Side-chain changes in a nanobody designed against a cyclophilin-like domain

The target was a cyclophilin TM1367-like domain-containing protein from the TACK group.

Target sequence: MDPSFKLIVDDREVASGVLRRAIAPAAVAELERLRRLTGNVLLRDNAIGIVTRLKIGVSKARAQFRAGEMVVNPADGSLWIFTGDAQLHMPMVPLGNVTQGLEELARTRRGARLTLIVRTE

Starting nanobody, numbered sequentially along the chain: QVQLVESGGGSVQAGGSLRLSCAASGSTLSNYAMGWFRQAPGKEREGVAALNGNGKPLYYADSVKGRFTVSLDNAKNTVYLQMNSLKPEDTALYYCAALSDLFGIVYRARSYDYWGQGTQVTVSA

Predicted structure:
């Protein structure tokens, strides 16, 4: 039973997607418990993130991602969404992916607030 | 701080081979990606090949797949680019570079922190 999520930028829903429990069960369970995360947006080449301290547990990691994938950085637990394809040199833990609104999400500017809302229905 | 020195460039006829070397000093490569880039006159610098600090290839440009091989000799702290079946369009100044940022994209020059001075490769028809 994979939960869905919504992404809100500055009080406006811009994207939605799914979390994949089978690939990151501990992180998905923690996101379900928290239900809501918000913070100032972090911007990198082809990625948008927020500071979190998610507990990842034992999970498979990889370094190659397509636009739309959601990951956790295992070094600090921060949560990230790729807005373009990426070949990294250190692995990240996949969590799920955006299914709608990726192009609008990719227009997020420095200084914005990003909120993740998890739905368990 | 990582210092990088390329060598092995030169002139070769089309169809020939060259092996470039990139000797690293000042740090071990285990937490870096290593990339080869090239820049022809009047062109932007482009990614050619990259590997991680364990020697696993991560990227080859489409124009070099099947012809170029990137590798690492951990004992010598040296990265190699074996270039086979060279074509005139491979003519360029070739650079070795090192990337430490976890979100750096291995084929993008702006992601790389440290650069060598370059070695010229010239392929004649």
């Amino acid at each position: 039973m994979d939960p869905s999520f919504k992404l809100i930028v500055d009080d406006r829903e811009v994207a939605s997607g799914v979390l994949r429990r089978a690939i990151a069960p501990a992180a998905v369970a923690e996101l379900e418990r928290l239900r809501r995360l918000t913070g100032n947006v972090l911007l990198r080449d082809n990625a948008i993130g927020i500071v979190t301290r998610l507990k990842i547990g034992v999970s498979k990691a990889r370094a190659q991602f397509r636009a739309g994938e959601m990951v956790v950085n295992p070094a600090d637990g921060s949560l990230w969404i790729f807005t373009g394809d990426a070949q990294l040199h250190m692995p990240m833990v996949p969590l799920g992916n955006v299914t709608q609104g990726l192009e609008e999400l990719a227009r997020t500017r420095r200084g914005a607030r990003l909120t993740l809302i998890v739905r368990t229905e | 701080q990582v210092q990088l020195v390329e060598s092995g460039g030169g002139s070769v006829q089309a169809g020939g081979s060259l092996r470039l070397s990139c000797a690293a000093s000042g740090s071990t490569l285990s937490n870096y990606a290593m990339g080869w880039f090239r820049q022809a006159p009047g062109k932007e610098r482009e990614g050619v090949a990259a590997l991680n600090g364990n020697g696993k290839p991560l990227y080859y440009a489409d124009s070099v797949k099947g012809r170029f091989t990137v590798s690492l000799d951990n004992a010598k702290n040296t990265v190699y680019l074996q270039m086979n079946s060279l074509k005139p369009e491979d003519t360029a100044l070739y650079y070795c570079a090192a990337l430490s940022d976890l979100f750096g994209i291995v084929y993008r020059a702006r992601s790389y922190d440290y650069w060598g001075q370059g070695t010229q490769v010239t392929v004649s028809a």

All structures and binding effects described here were predicted, and none is an experimental finding.

The first variant carried L102I in the binder's CDR3, where leucine had packed against the target's Met90. Predicted binding improved. Isoleucine kept that contact and also reached Met92, suggesting that its different branching fitted these two flexible, nonpolar side chains better. This variant became the reference.

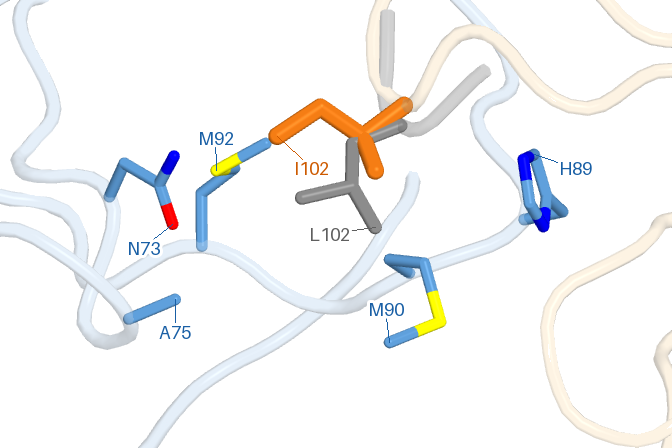
L102I near target Met90 and Met92, with the old side chain in gray, the new one in orange and target residues in blue. The close-ups each come from a single predicted structure, whose polar contacts are dashed; the discussion ignores those that don't recur across predictions.

V106A shortened a CDR3 valine that lay against target Gln87, Leu88 and His89 and shared a main-chain hydrogen bond with Gln87. This binder was predicted to bind far more weakly than the reference, which was retained. No reliable pose emerged. Alanine can make the same backbone bond, so the two missing methyl groups probably mattered for seating CDR3 on this target loop.

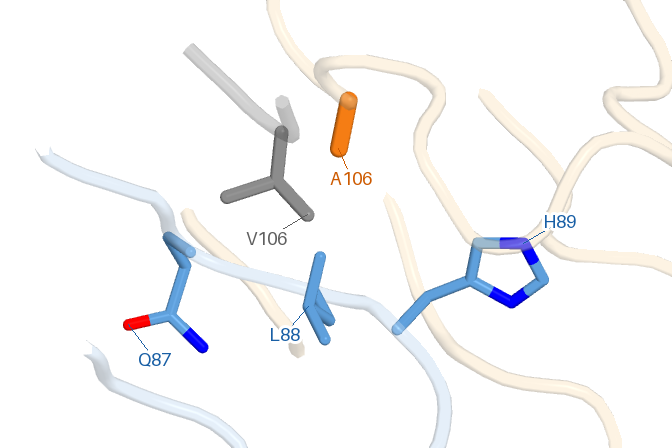
V106A with target Gln87, Leu88 and His89.

G104L and Y107I were made together in CDR3. The glycine had only grazed target Gln87 and Leu88, while the tyrosine rested on Gln87. The variant was expected to lose much of its affinity, and it was set aside. It could not be placed with confidence. Leucine may have restricted a bend that glycine allowed, or isoleucine may have been a poor substitute for a flat ring.

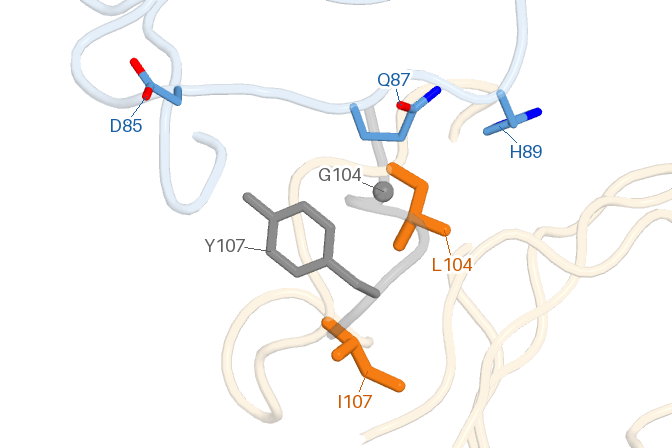
G104L and Y107I with target Asp85, Gln87 and His89.

In CDR2, L58N replaced a leucine that packed on the target's His89. With this change, the binder was predicted to bind much less avidly, so leucine stayed. The complex had no dependable pose. Asparagine is close to leucine in size but polar, which suggested that the histidine ring favored a nonpolar neighbor here.

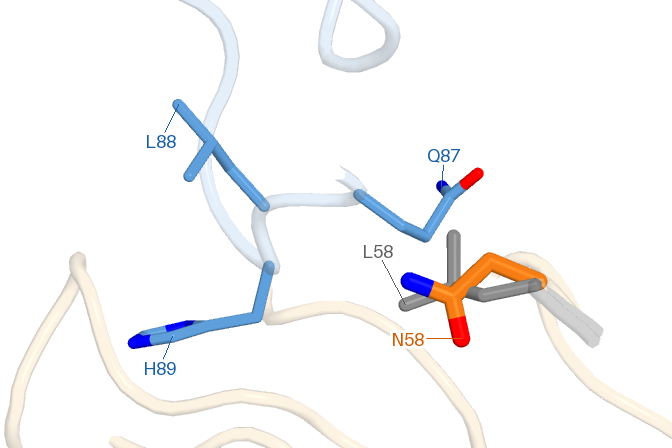
L58N with target Gln87, Leu88 and His89.

The binder was next altered by I102R and F103V. Ile102 had touched target Met90 and Met92, and Phe103 had covered the strand residues Arg44, Ala47, Trp80 and Phe82, along with Met92. The modelled grip tightened, and both changes entered the reference. Arginine hydrogen-bonded to target Asn73 and the backbone of Pro91 while packing on Ala75 and Met90. Valine retained only Arg44 and Trp80, and the binder's Asp101 gained packing against Arg44. The new polar bonds may have outweighed the lost aromatic surface, although neither change was tested alone.

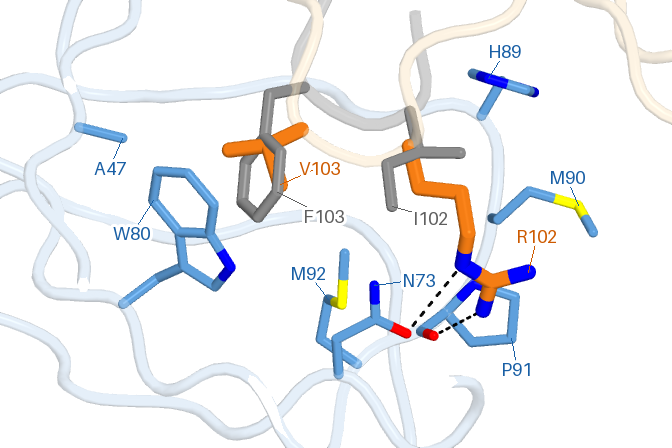
I102R and F103V with target Asn73, Trp80, Met90, Pro91 and Met92.

Another CDR3 variant combined L99M, at a leucine touching target His89, with R102L, at the newly introduced arginine. Its computed affinity fell sharply, and neither change was kept. Methionine still touched His89, but Leu102 met only Met90, giving up Ala75 and the hydrogen bonds to Asn73 and Pro91. Those losses were the likelier cause, though methionine may have contributed.

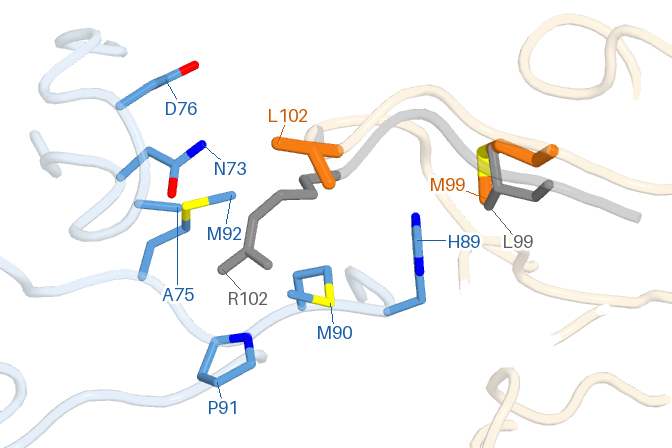
R102L and L99M with target Asn73, Ala75, His89, Met90 and Pro91.

L58I was paired with D101Q. Leu58 had contacted target Gln87 and His89; Asp101, in CDR3, had packed and formed a salt bridge with Arg44, besides making a backbone hydrogen bond to His89. Predicted binding was greatly reduced, and the reference stood. Isoleucine touched only His89, glutamine kept only the backbone bond, and the binder's Arg102 left target Ala75. Removing the charge opposite Arg44 was a plausible cause, but it could not be separated from the altered packing.

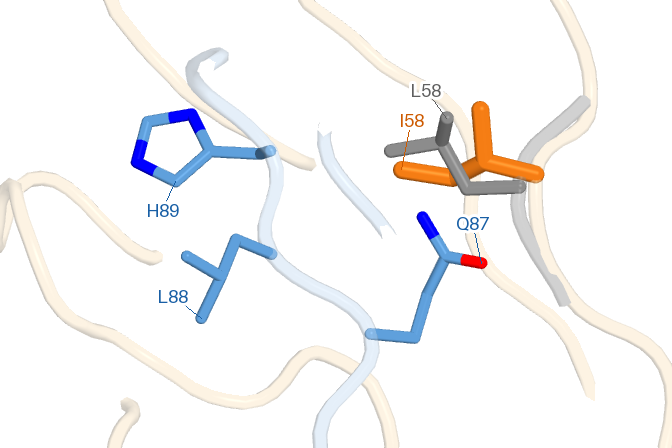
L58I with target Gln87, Leu88 and His89.

D101E lengthened the acidic side chain facing target Arg44 by one methylene group. The resulting binder was computed to bind more weakly than the reference and was not adopted. Glutamate preserved the salt bridge, the packing and the backbone bond to His89, so the contacts did not explain the decline. The shorter aspartate perhaps formed the same ion pair with less strain.

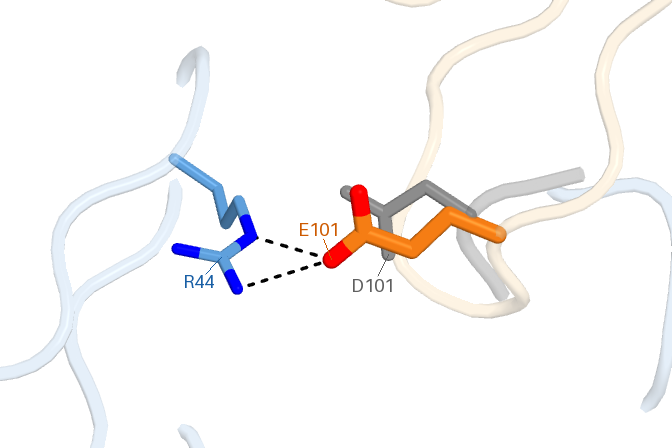
D101E with target Arg44.

A33H in CDR1 was combined with V106S. The alanine had packed on target His89, which Val106 also touched along with Gln87 and Leu88. A large loss of affinity was predicted, and both changes were dropped. No convincing pose was found. Histidine could have crowded a space suited to a methyl group, while serine, like alanine before it, lacked valine's nonpolar bulk.

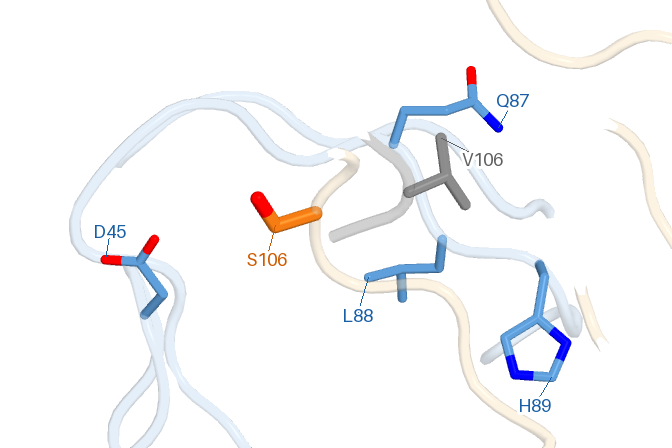
V106S, laid onto the earlier design's pose, with target Gln87, Leu88 and His89.

R108N replaced a CDR3 arginine that packed against the target's Asp45 and formed a salt bridge with it. In the predictions, the binder bound about as avidly as before, and the reference kept its arginine. Asparagine hydrogen-bonded to Asp45 instead. Either that bond compensated or the original bridge had added little, perhaps because the binder's Arg110 also paired with Asp45.

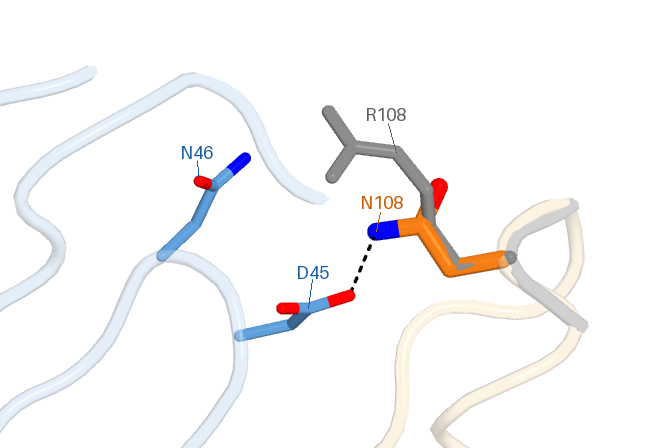
R108N with target Asp45 and Asn46.

L58T and V106T placed threonines at two binder positions that had both packed on target Gln87 and His89. The predicted grip loosened greatly, and the pair was discarded. Thr58 hydrogen-bonded to His89 and, through the backbone, to Gln87. Thr106 kept valine's contacts and added a bond to the Gln87 backbone, while the binder's Tyr112 gained one to His89. However, the binder's Leu99 and Asp101 lost their hold on His89, and Arg102 lost its bond to target Asn73. The new polar contacts apparently did not repay this disturbance or the cost of stripping water from the hydroxyls.

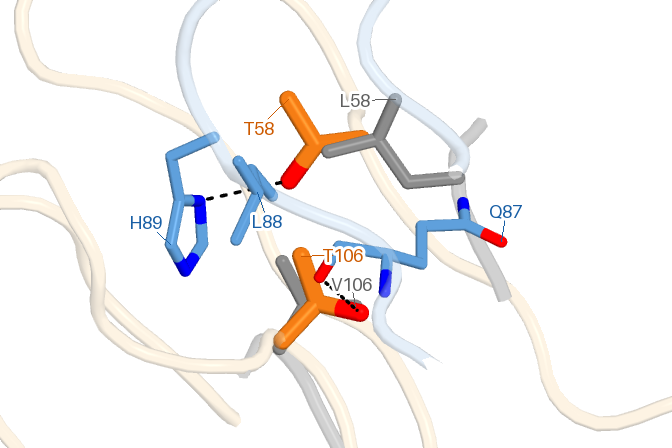
V106T and L58T with target Gln87, Leu88 and His89.

The same leucine and valine, both lying against the target's Gln87 to His89 stretch, were changed by L58A and V106N. This variant lost a great deal of predicted affinity and was not carried forward. Its placement was uncertain. Shrinking one side chain and making the other polar probably removed too much nonpolar packing, though their separate shares were unknown.

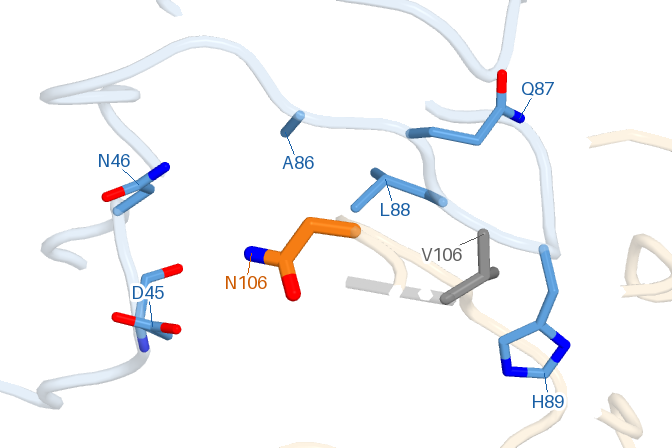
V106N, laid onto the earlier design's pose, with target Gln87, Leu88 and His89.

V103Q replaced the CDR3 valine resting on target Arg44 and Trp80. Modelled binding was much reduced, so valine remained. Glutamine kept both contacts and even reached Met92, but gained no hydrogen bond. Since this site had accommodated both phenylalanine and valine, the likely difficulty was an unpaired polar amide in largely nonpolar surroundings.

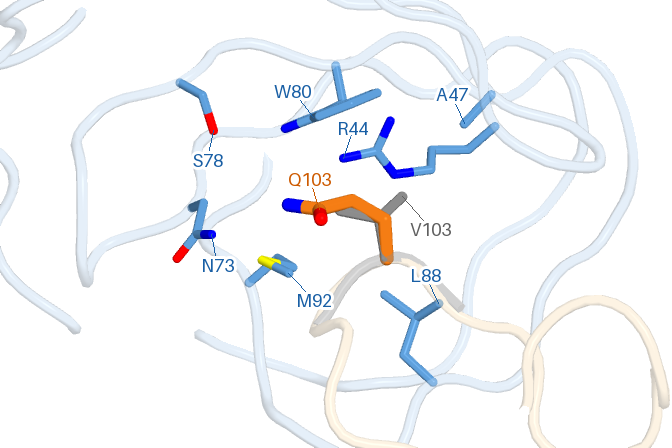
V103Q with target Arg44, Trp80 and Met92.

L58Y and I105W introduced aromatic rings where the CDR2 leucine had met target Gln87 and His89 and a CDR3 isoleucine had met Asn46 and Ala86. This binder was expected to bind far more weakly than the reference, which again stood. No trustworthy pose was obtained. Either ring may have been too bulky for the space against the target's loops.

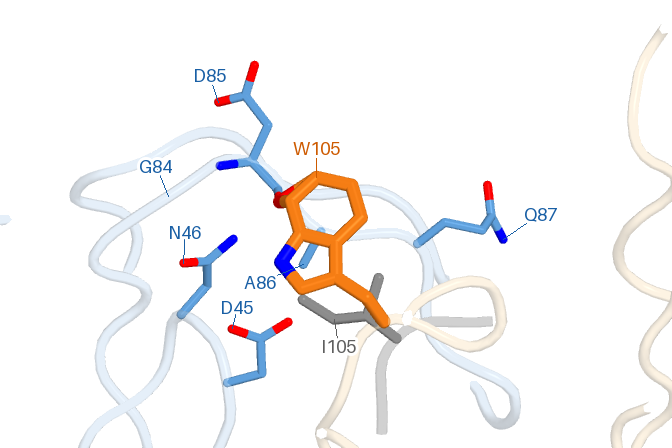
I105W with target Asn46, Ala86 and Gln87.

Y32H changed a CDR1 tyrosine that scarcely reached target His89, and Y107F removed the hydroxyl from the tyrosine packed on Gln87. The variant was predicted to lose affinity, and both tyrosines were retained. Histidine still only brushed His89 and phenylalanine still lay on Gln87, so the contacts left the result unexplained.

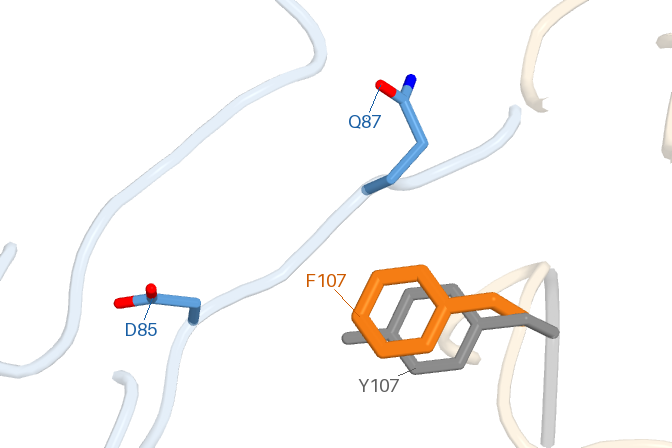
Y107F with target Asp85 and Gln87.

D101L exchanged the aspartate paired with target Arg44 for a nonpolar residue of similar shape. With it, the binder was modelled as binding far less avidly, and the change was rejected. The pose could not be established. Leucine cannot form a salt bridge, and together with the glutamine and glutamate variants this pointed to a need for a short acidic side chain.

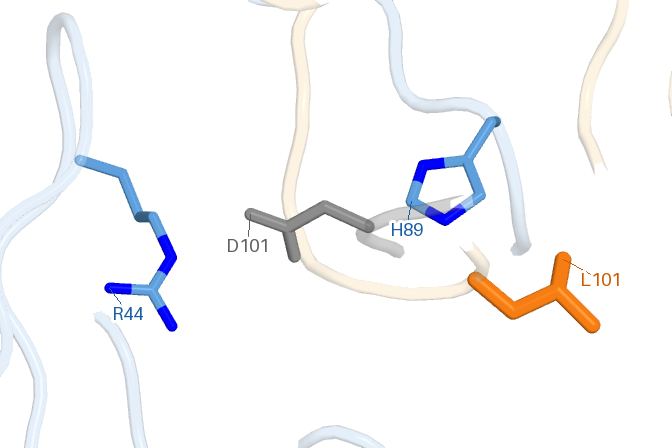
D101L with target Arg44 and His89.

R108G removed the binder's Arg108 side chain, with its packing and salt bridge to target Asp45. The computed grip stayed about as it was, and the reference was unchanged. Glycine made no stable contact with the target. Together with the asparagine variant, this suggested that the position contributed little despite its ion pair.

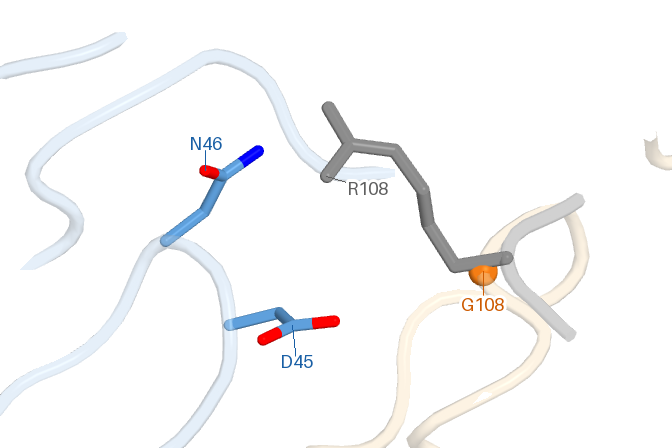
R108G with target Asp45 and Asn46.

The best design overall was therefore the I102R and F103V variant, reached by way of L102I. It had a confidently modelled interface and was predicted to bind far better than the starting nanobody.

Final sequence: QVQLVESGGGSVQAGGSLRLSCAASGSTLSNYAMGWFRQAPGKEREGVAALNGNGKPLYYADSVKGRFTVSLDNAKNTVYLQMNSLKPEDTALYYCAALSDRVGIVYRARSYDYWGQGTQVTVSA

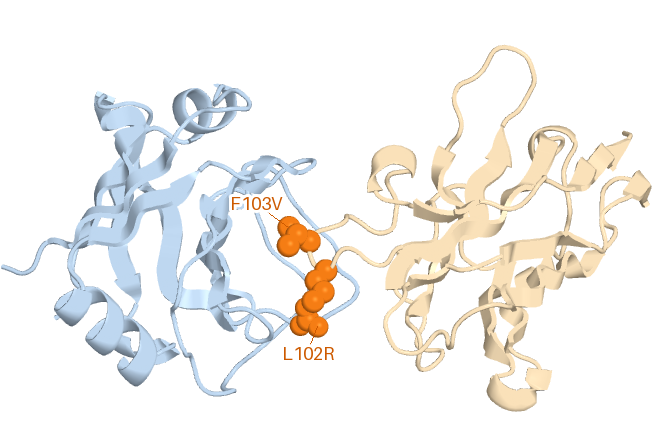
The final complex, with the target in pale blue, the binder in pale orange and the side chains that differ from the start as orange spheres.

Against this target, the predictions favored compact nonpolar packing around the Gln87 to His89 loop, supplied by the binder's Leu58 and Val106. They also favored a short acid, Asp101, opposite target Arg44, and a nonpolar residue at binder position 103 against Trp80. With valine there, the preferred residue at 102 was arginine, long enough to lie along target Met90 and hydrogen-bond to Asn73 and the Pro91 backbone. Binder position 108 tolerated even the loss of its side chain.

The predictions disfavored polar replacements at binder positions 58, 103 and 106, shrinking Val106, and lengthening or neutralizing Asp101. Added bulk at 33, 58, 104 or 105 also warranted caution, although it was tried only alongside other changes. Extra hydrogen bonds or contacts did not by themselves raise predicted affinity; they seemed useful only when the side chain suited its surroundings and left neighboring interactions intact.